# Mutating a minibinder against an Actinomyces alpha/beta hydrolase

The target is an alpha/beta hydrolase fold-3 protein from Actinomyces, possibly a single domain of it.

Target sequence: MGNASNVDDERCLLVLPGLNYPAQLPGLYLPMRALSLEGWKVFHGQWELADLSAPERRAAVSEAAAEFVCRTAGAGRRLIMAKSLGTLAAGCAADHAIPAVWVTPLLRDDRCVRDIARSSAPALLVAGSRDWAWDDAAARRTGKRRLQLGTCDHALLTGDWREEVEMLEVLTSAVADFARDFTCVNSGV

Starting minibinder sequence: MAETVTVRYNGEEIEGTQRRRRADDDDVFRLSEVTARLGDRRLRFFEFERRNRRGNDVATYLIVED

Co-folded model of the target and the binder:
Amino acid sequence: MGNASNVDDERCLLVLPGLNYPAQLPGLYLPMRALSLEGWKVFHGQWELADLSAPERRAAVSEAAAEFVCRTAGAGRRLIMAKSLGTLAAGCAADHAIPAVWVTPLLRDDRCVRDIARSSAPALLVAGSRDWAWDDAAARRTGKRRLQLGTCDHALLTGDWREEVEMLEVLTSAVADFARDFTCVNSGV
Amino acid sequence: MAETVTVRYNGEEIEGTQRRRRADDDDVFRLSEVTARLGDRRLRFFEFERRNRRGNDVATYLIVED
């Protein structure tokens, strides 16, 4: 029968896009797809926030993250993966001790850095060496794991498509490994 | 208050059924839930609509496939 598959151990992933980097672009889509194939139920944000102020953009990201938390209160495991603007969900992740992968995080935003750092949950910070949003001292201050994606810029591009494909594989594998290794075990939730 | 609405998914417009809408008098924010089908896929959209200070409506979605 399918009784083992009916164990209530739901794994829920939130994917939050950047301002101009929707969840369907490769740096979010491929990790999202990898986790979906492993049985994660995926929630993803979709927005066009260009006409909002910076505080309004932060509020919009926070609202999406809060809705995810509300909708997944009974989940056995939760994970947030977010890119750039979406990394403003770091406060929500910290408040709820949800592990996170922060792709091209906004490390020049002091509040974002403080929120990443104060979380008791594991996190992975990912960016290439040409990412304008990266601040190495800030990243080290968070105490979270870091992964350098070669010379990728903020859009995860290098100008060499072969290198870009290789970096997407590195990113996708790292997210899959992180989800396996660093999300909480299902026994306490 | 079920009504037919159009939502965007992957840059394309699809039809869904909006089930709930909430708005405050001075609110730049509205909340609704839309269920839509794309082939045999069932999608739920949790829509957060805001009115910015210039009077433009902007929306965000949290989307899950059931």

All structures and binding outcomes here are computed predictions, and none comes from an experiment.

## Mutant 1: L62W

L62W makes a far poorer predicted binder than the starting design. Binder L62, on strand 5, nestles against target F43, H44, E67 and F68, where a target strand meets a helix. With tryptophan there, the model cannot place the binder reliably. The likely reason is size: a hollow that suits leucine may have no room for an indole. Leucine stays.

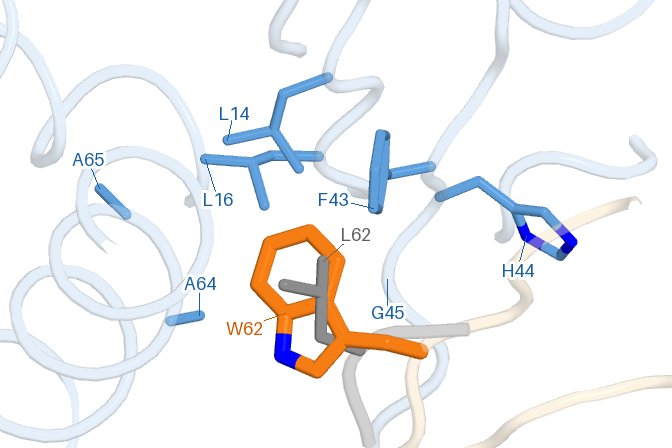
L62W beside target F43, H44, G45 and A64, with the old side chain gray, the new one orange and target residues blue. Throughout, dashed lines are the polar contacts of just the one model drawn; the text follows the consensus of the predictions, so the two can differ.

## Mutant 2: I63F

I63F underperforms the starting design in silico. Binder I63 pairs its backbone with target H44, while its side chain lies against H44 and Q46. The mutant has no dependable docking arrangement. Isoleucine is branched at its beta carbon and favors strands, and a bulky ring may disturb this pairing, so the starting design remains the running best.

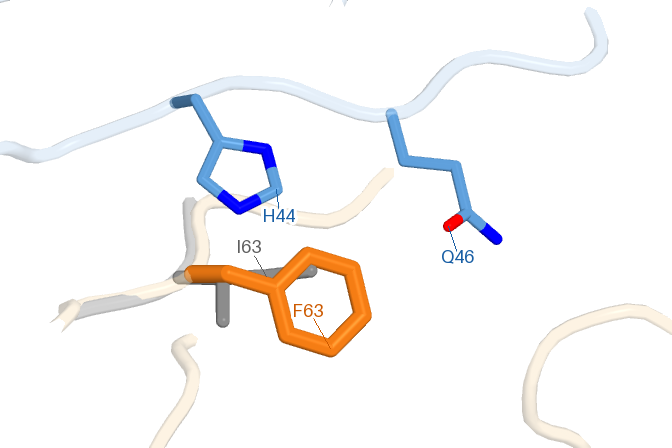
I63F with target H44 and Q46.

## Mutant 3: F48Y

With F48Y, predicted binding is poorer. Binder F48, on strand 4, rests against E67 of the target helix, and the tyrosine version leaves the binder's position uncertain. The only addition is a hydroxyl, which may be crowded or hard to accommodate near an acidic surface. The mutation is dropped.

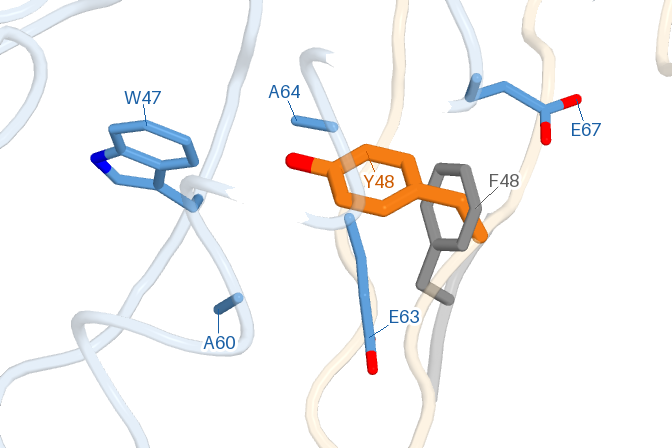
F48Y near target W47, A60, E63, A64 and E67.

## Mutant 4: A59T

A59T outperforms the starting design in silico. Binder A59, on strand 5, only grazes target W47 and E48, and threonine makes no persistent contact at all. The gains appear elsewhere: binder N10 and R53 form backbone hydrogen bonds with target Q46 and E56, respectively, and binder F48 reaches target E63. Threonine's preference for strands may steady the binder's sheet, an indirect effect. This mutant becomes the running best.

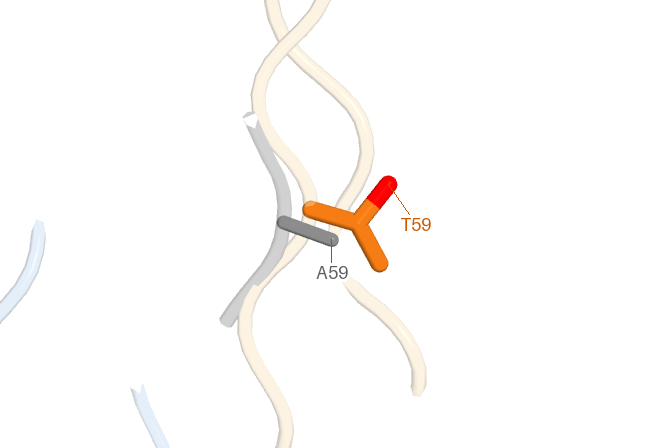
A59T, with no target residue near enough to be drawn.

## Mutant 5: F29L, R53Y, I63S

Together, F29L, R53Y and I63S give a poorer predicted binder than the running best. On strand 3, binder L29 still touches target E63, as the phenylalanine does. In a loop, binder Y53 retains the arginine's contact and backbone hydrogen bond with target E56, and also meets target S53. Binder S63 preserves its interactions with target H44 and trades packing against Q46 for a hydrogen bond.

Elsewhere, binder E65 comes to rest against target V42, while binder N10 loses its backbone bond to target Q46. These modest shifts do not single out a cause, and none of the mutations is kept.

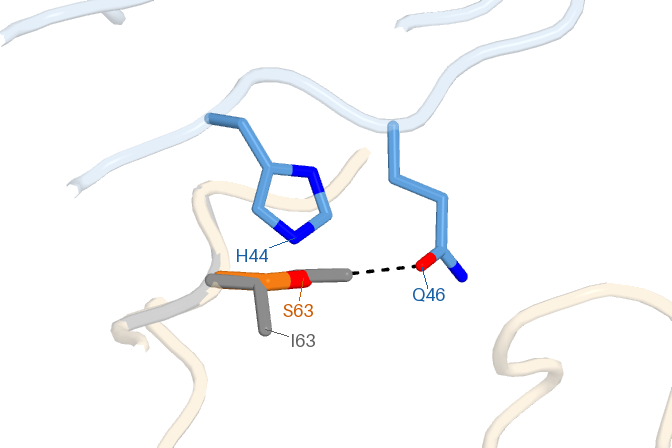
I63S with target H44 and Q46.

## Mutant 6: R22D

R22D is a better predicted binder than the running best. Binder R22, on strand 2, sits near target R71, putting positive charges side by side. Aspartate makes no lasting contact, so the benefit probably comes from relieving repulsion. The gain holds even though binder E65 loses its backbone pairing with target V42 and its hydrogen bond and packing with H44. R22D joins A59T in the running best.

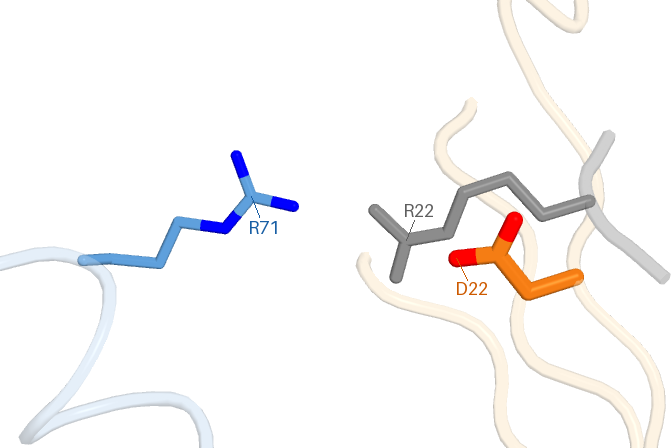
R22D with target R71.

## Mutant 7: L62F

In silico, L62F underperforms the running best by a wide margin. The leucine's fit against target F43, H44, E67 and F68 gives way to a complex the model cannot settle on. Phenylalanine is smaller than tryptophan, yet fares badly too. This suggests that the site depends on a compact, branched shape, and that being hydrophobic is not enough. L62 is retained.

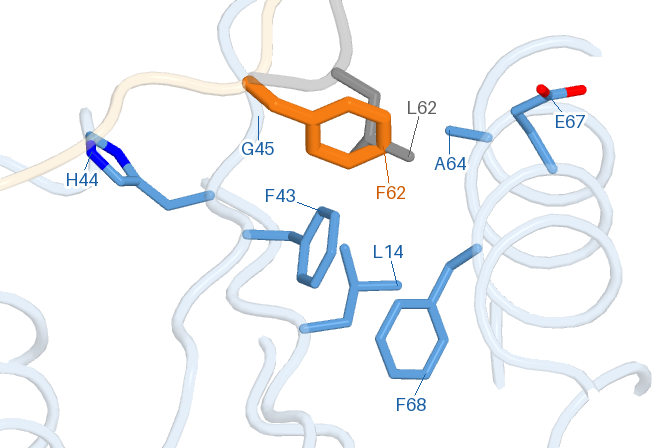
L62F among target L14, F43, H44, E67 and F68.

## Mutant 8: R8L, L62F, I63F

Combining R8L, L62F and I63F yields a much poorer predicted binder. In the running best, binder R8 on strand 1 makes a backbone hydrogen bond with target Q46, L62 fills the hollow beside target F43 and F68, and I63 pairs with target H44. No trustworthy complex emerges for the mutant. Each phenylalanine is unfavorable alone, so the result says little about R8L. The whole set is discarded.

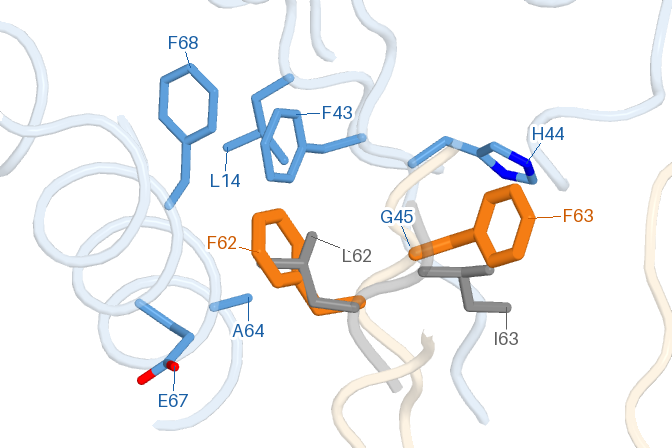
L62F and I63F near target F43, H44, E67 and F68.

## Mutant 9: F29K, N52R, I63A

The mutant carrying F29K, N52R and I63A strongly underperforms in silico. Before mutation, binder F29 leans on target E63, binder N52 on strand 4 hydrogen-bonds to the backbone of target D51, and binder I63 lies along target H44 and Q46. Afterward, the binder has no well-defined placement. Adding positive charges near acidic target residues is evidently no guarantee of a gain, although the loss cannot be assigned to any one mutation. The running best stands.

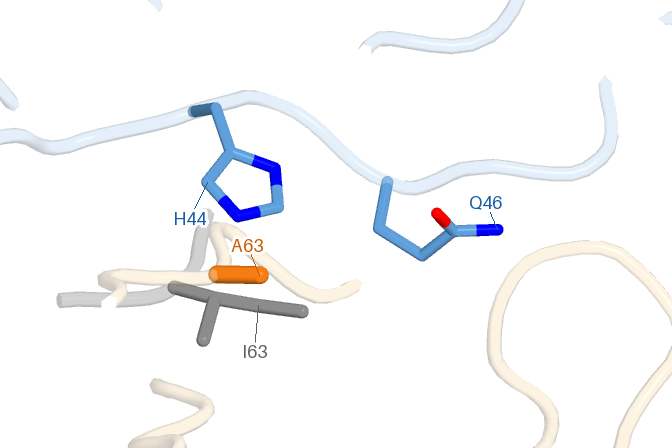
I63A with target H44 and Q46.

## Mutant 10: R50S

R50S leaves a far poorer predicted binder. From strand 4, binder R50 lies across target A60 and forms a salt bridge with target E63. Serine has neither the reach nor the charge for this, and the modelled docking becomes unreliable. The long, positive side chain appears to anchor the binder to the acidic part of the helix, and it stays.

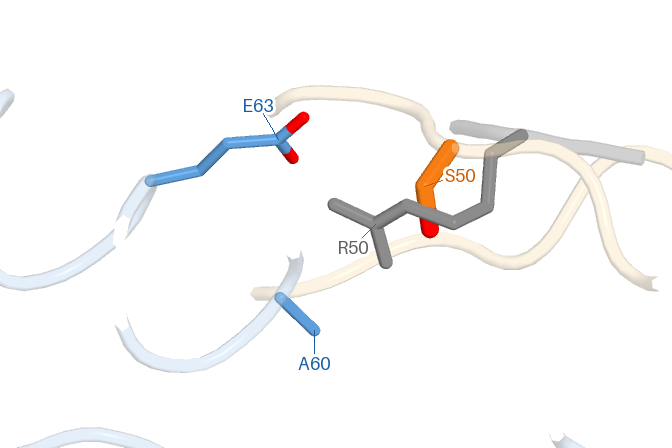
R50S with target A60 and E63.

## Mutant 11: N52L

N52L performs about as well as the running best in silico. The binder gives up the asparagine's hydrogen bond to the backbone of target D51, and its new leucine meets the target's own L52. Binder R54 now bonds to that D51 backbone and forms a salt bridge with target E56. Meanwhile, binder R50 leaves target A60, and binder R53 loses its backbone bond to target E56. The exchanges seem to cancel, and the mutation is not carried forward.

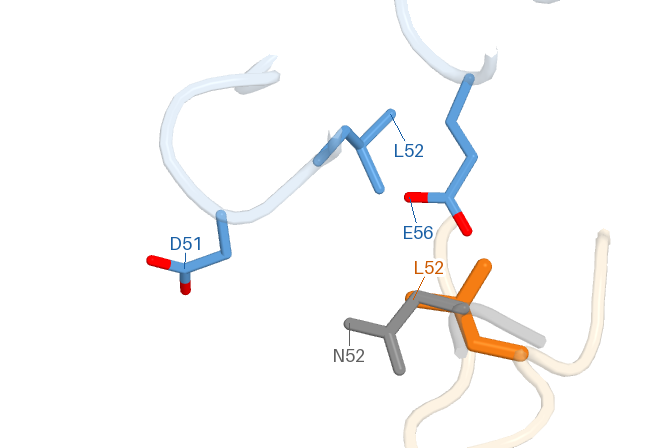
N52L with target D51, L52 and E56.

## Mutant 12: Y61E

Y61E is a much poorer predicted binder than the running best. Binder Y61, on strand 5, pairs backbone to backbone with target Q46 and also lies against that residue. With glutamate, the model finds no convincing way to dock the binder. Glutamate could in principle make the same backbone bonds, so the loss probably reflects the missing ring, a weaker preference for strands or the added charge. Tyrosine remains.

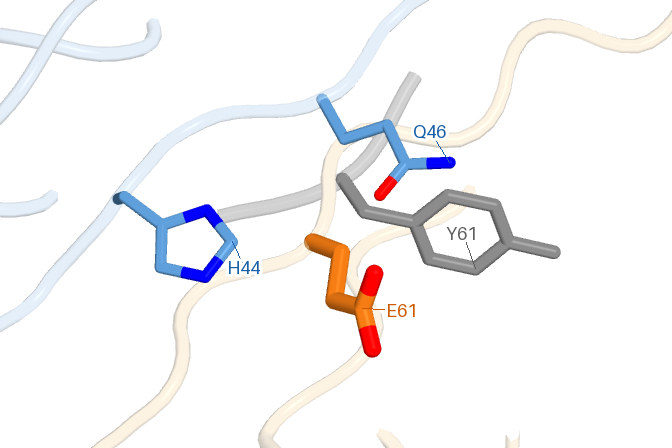
Y61E with target H44 and Q46.

## Mutant 13: E33K

E33K falls far below the running best in predicted binding. Binder E33, on strand 3, forms a salt bridge with target R71, whereas lysine finds no stable partner. Binder N10 also loses its backbone bond to target Q46, and binder R50 slips off target A60. Binder E65 recovers its contacts with target V42 and H44, but that does not compensate. As with R22D, the result suggests that positive charge is unwelcome around target R71. E33 is kept.

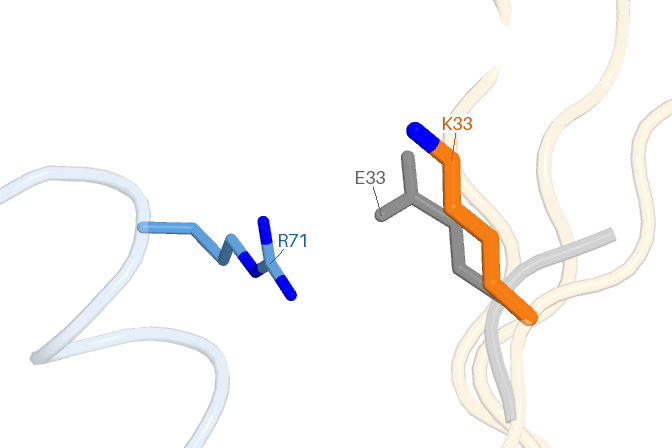
E33K with target R71.

## Mutant 14: Y9W

Predicted binding is essentially unchanged by Y9W. Binder Y9, on strand 1, just brushes target H44 and Q46, while the larger tryptophan settles against H44. Binder R21 gains a salt bridge with target E67 but also approaches the positive R71. Binder N10 loses its packing with target Q24 and its backbone bond to Q46, and binder F46 parts from target E67. The new contacts appear to be paid for by these losses, and the running best keeps Y9.

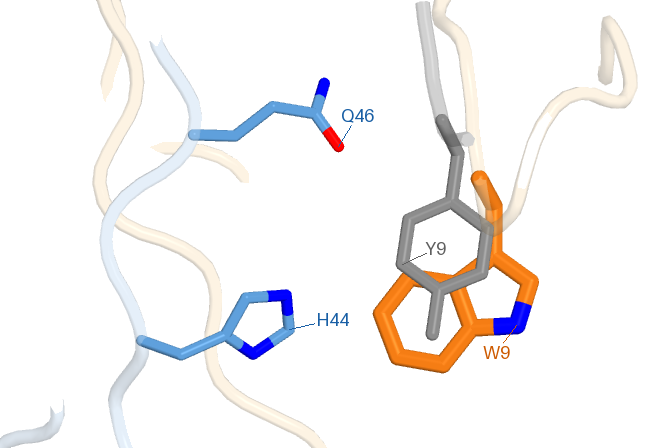
Y9W with target H44 and Q46.

## Mutant 15: V64E

V64E is on a par with the running best in silico. Binder V64, on strand 5, touches target K41 and F43, and glutamate keeps these contacts while adding a salt bridge to K41. Binder R44 no longer sits close to that lysine, and binder E65 pairs with the backbone of target V42.

However, binder Y61 stops packing against target Q46, and binder R21 again bridges to target E67 while nearing R71. A salt bridge at the edge of an interface may add little, since water competes for the charges. The mutation is left out.

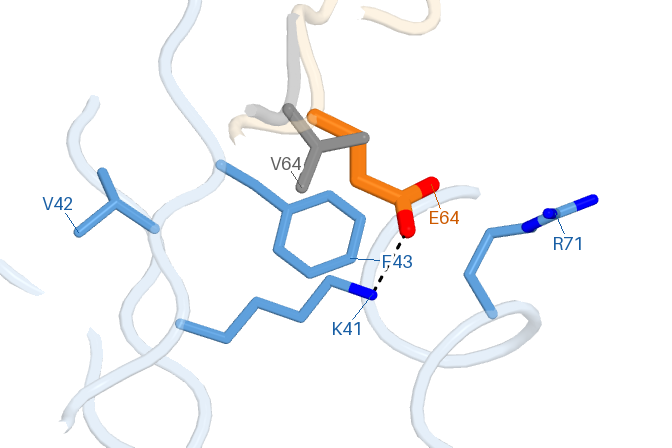
V64E near target K41, V42, F43 and R71.

## Mutant 16: R19I, L31F, V64A

R19I, L31F and V64A together outperform the running best in silico. Binder position 19, on strand 2, has no consistent target contact as either arginine or isoleucine. On strand 3, binder L31 hardly reaches target E67, but phenylalanine rests against it. Binder A64 keeps the valine's contact with target F43 and lets go of K41.

Elsewhere, binder R44 is no longer near target K41, and binder R50 loses touch with target A60. Fuller coverage of the helix and less repulsion are both plausible explanations, but no mutation is tested alone. All three enter the running best.

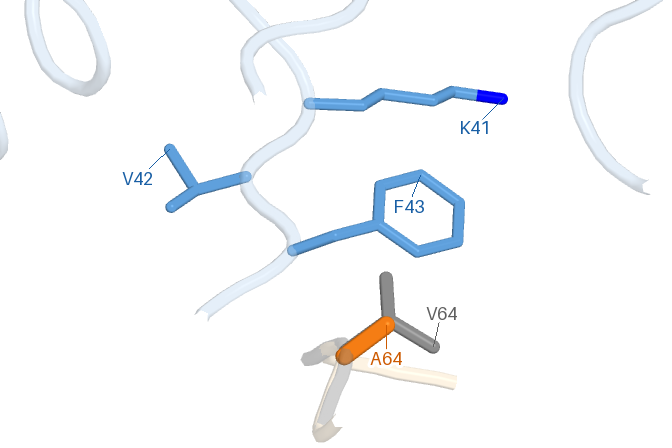
V64A with target K41, V42 and F43.

## Mutant 17: F48M

F48M makes a poorer predicted binder than the running best. Methionine touches the same target residues as binder F48, namely E63, A64 and E67. Farther off, binder N10 loses its hydrogen bond to target Q24, and binder N52 loses its bond to the backbone of target D51. Taken with F48Y, this suggests that the helix prefers a rigid, wholly nonpolar ring to a flexible chain or a hydroxyl-bearing ring. Phenylalanine stays.

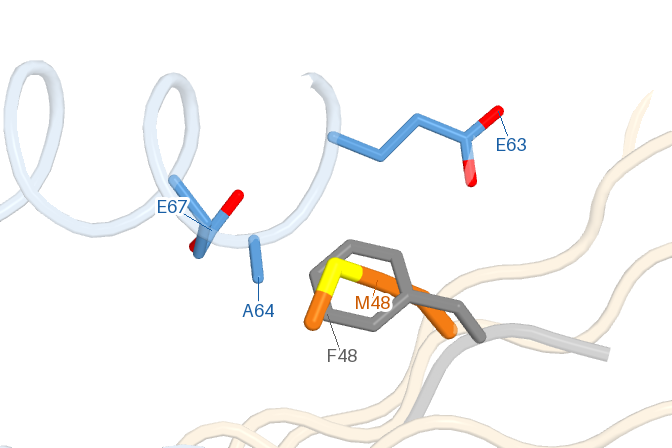
F48M with target E63, A64 and E67.

## The final design

The best design overall is mutant 16, which carries R19I, R22D, L31F, A59T and V64A. It is a far better predicted binder than the starting design, and its interface is modelled with confidence.

Final sequence: MAETVTVRYNGEEIEGTQIRRDADDDDVFRFSEVTARLGDRRLRFFEFERRNRRGNDVTTYLIAED

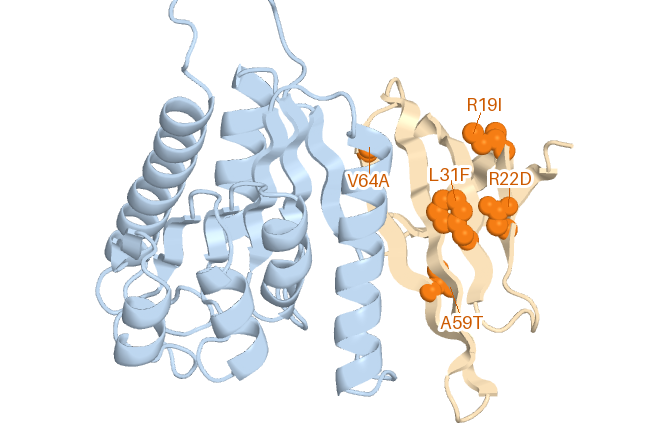
The final complex, with the target pale blue, the binder pale orange and side chains that differ from the start shown as orange spheres.

## What this target wants from a binder

The predictions favor a binder that pairs a strand with target H44 and Q46 and lays its sheet over the neighboring helix. On that binder strand, the preferred residues are tyrosine at 61, leucine at 62 beside target F43 and F68, and isoleucine at 63. Threonine at 59 seems to help indirectly, while position 64 tolerates varied side chains.

Over the helix, binder phenylalanines at 29, 31, 46 and 48 cover the stretch from target E63 to R71, with the clearest evidence for F48. The favored charges are a long positive side chain at binder 50 for target E63, an acidic one at binder 33 for target R71, and aspartate in place of arginine at binder 22.

The predictions argue against aromatic rings at binder 62 or 63, glutamate at 61, tyrosine or methionine at 48, serine at 50, and positive charge facing target R71. New contacts at the rim, as at binder 9, 52 and 64, bring no computed gain when others are lost in exchange.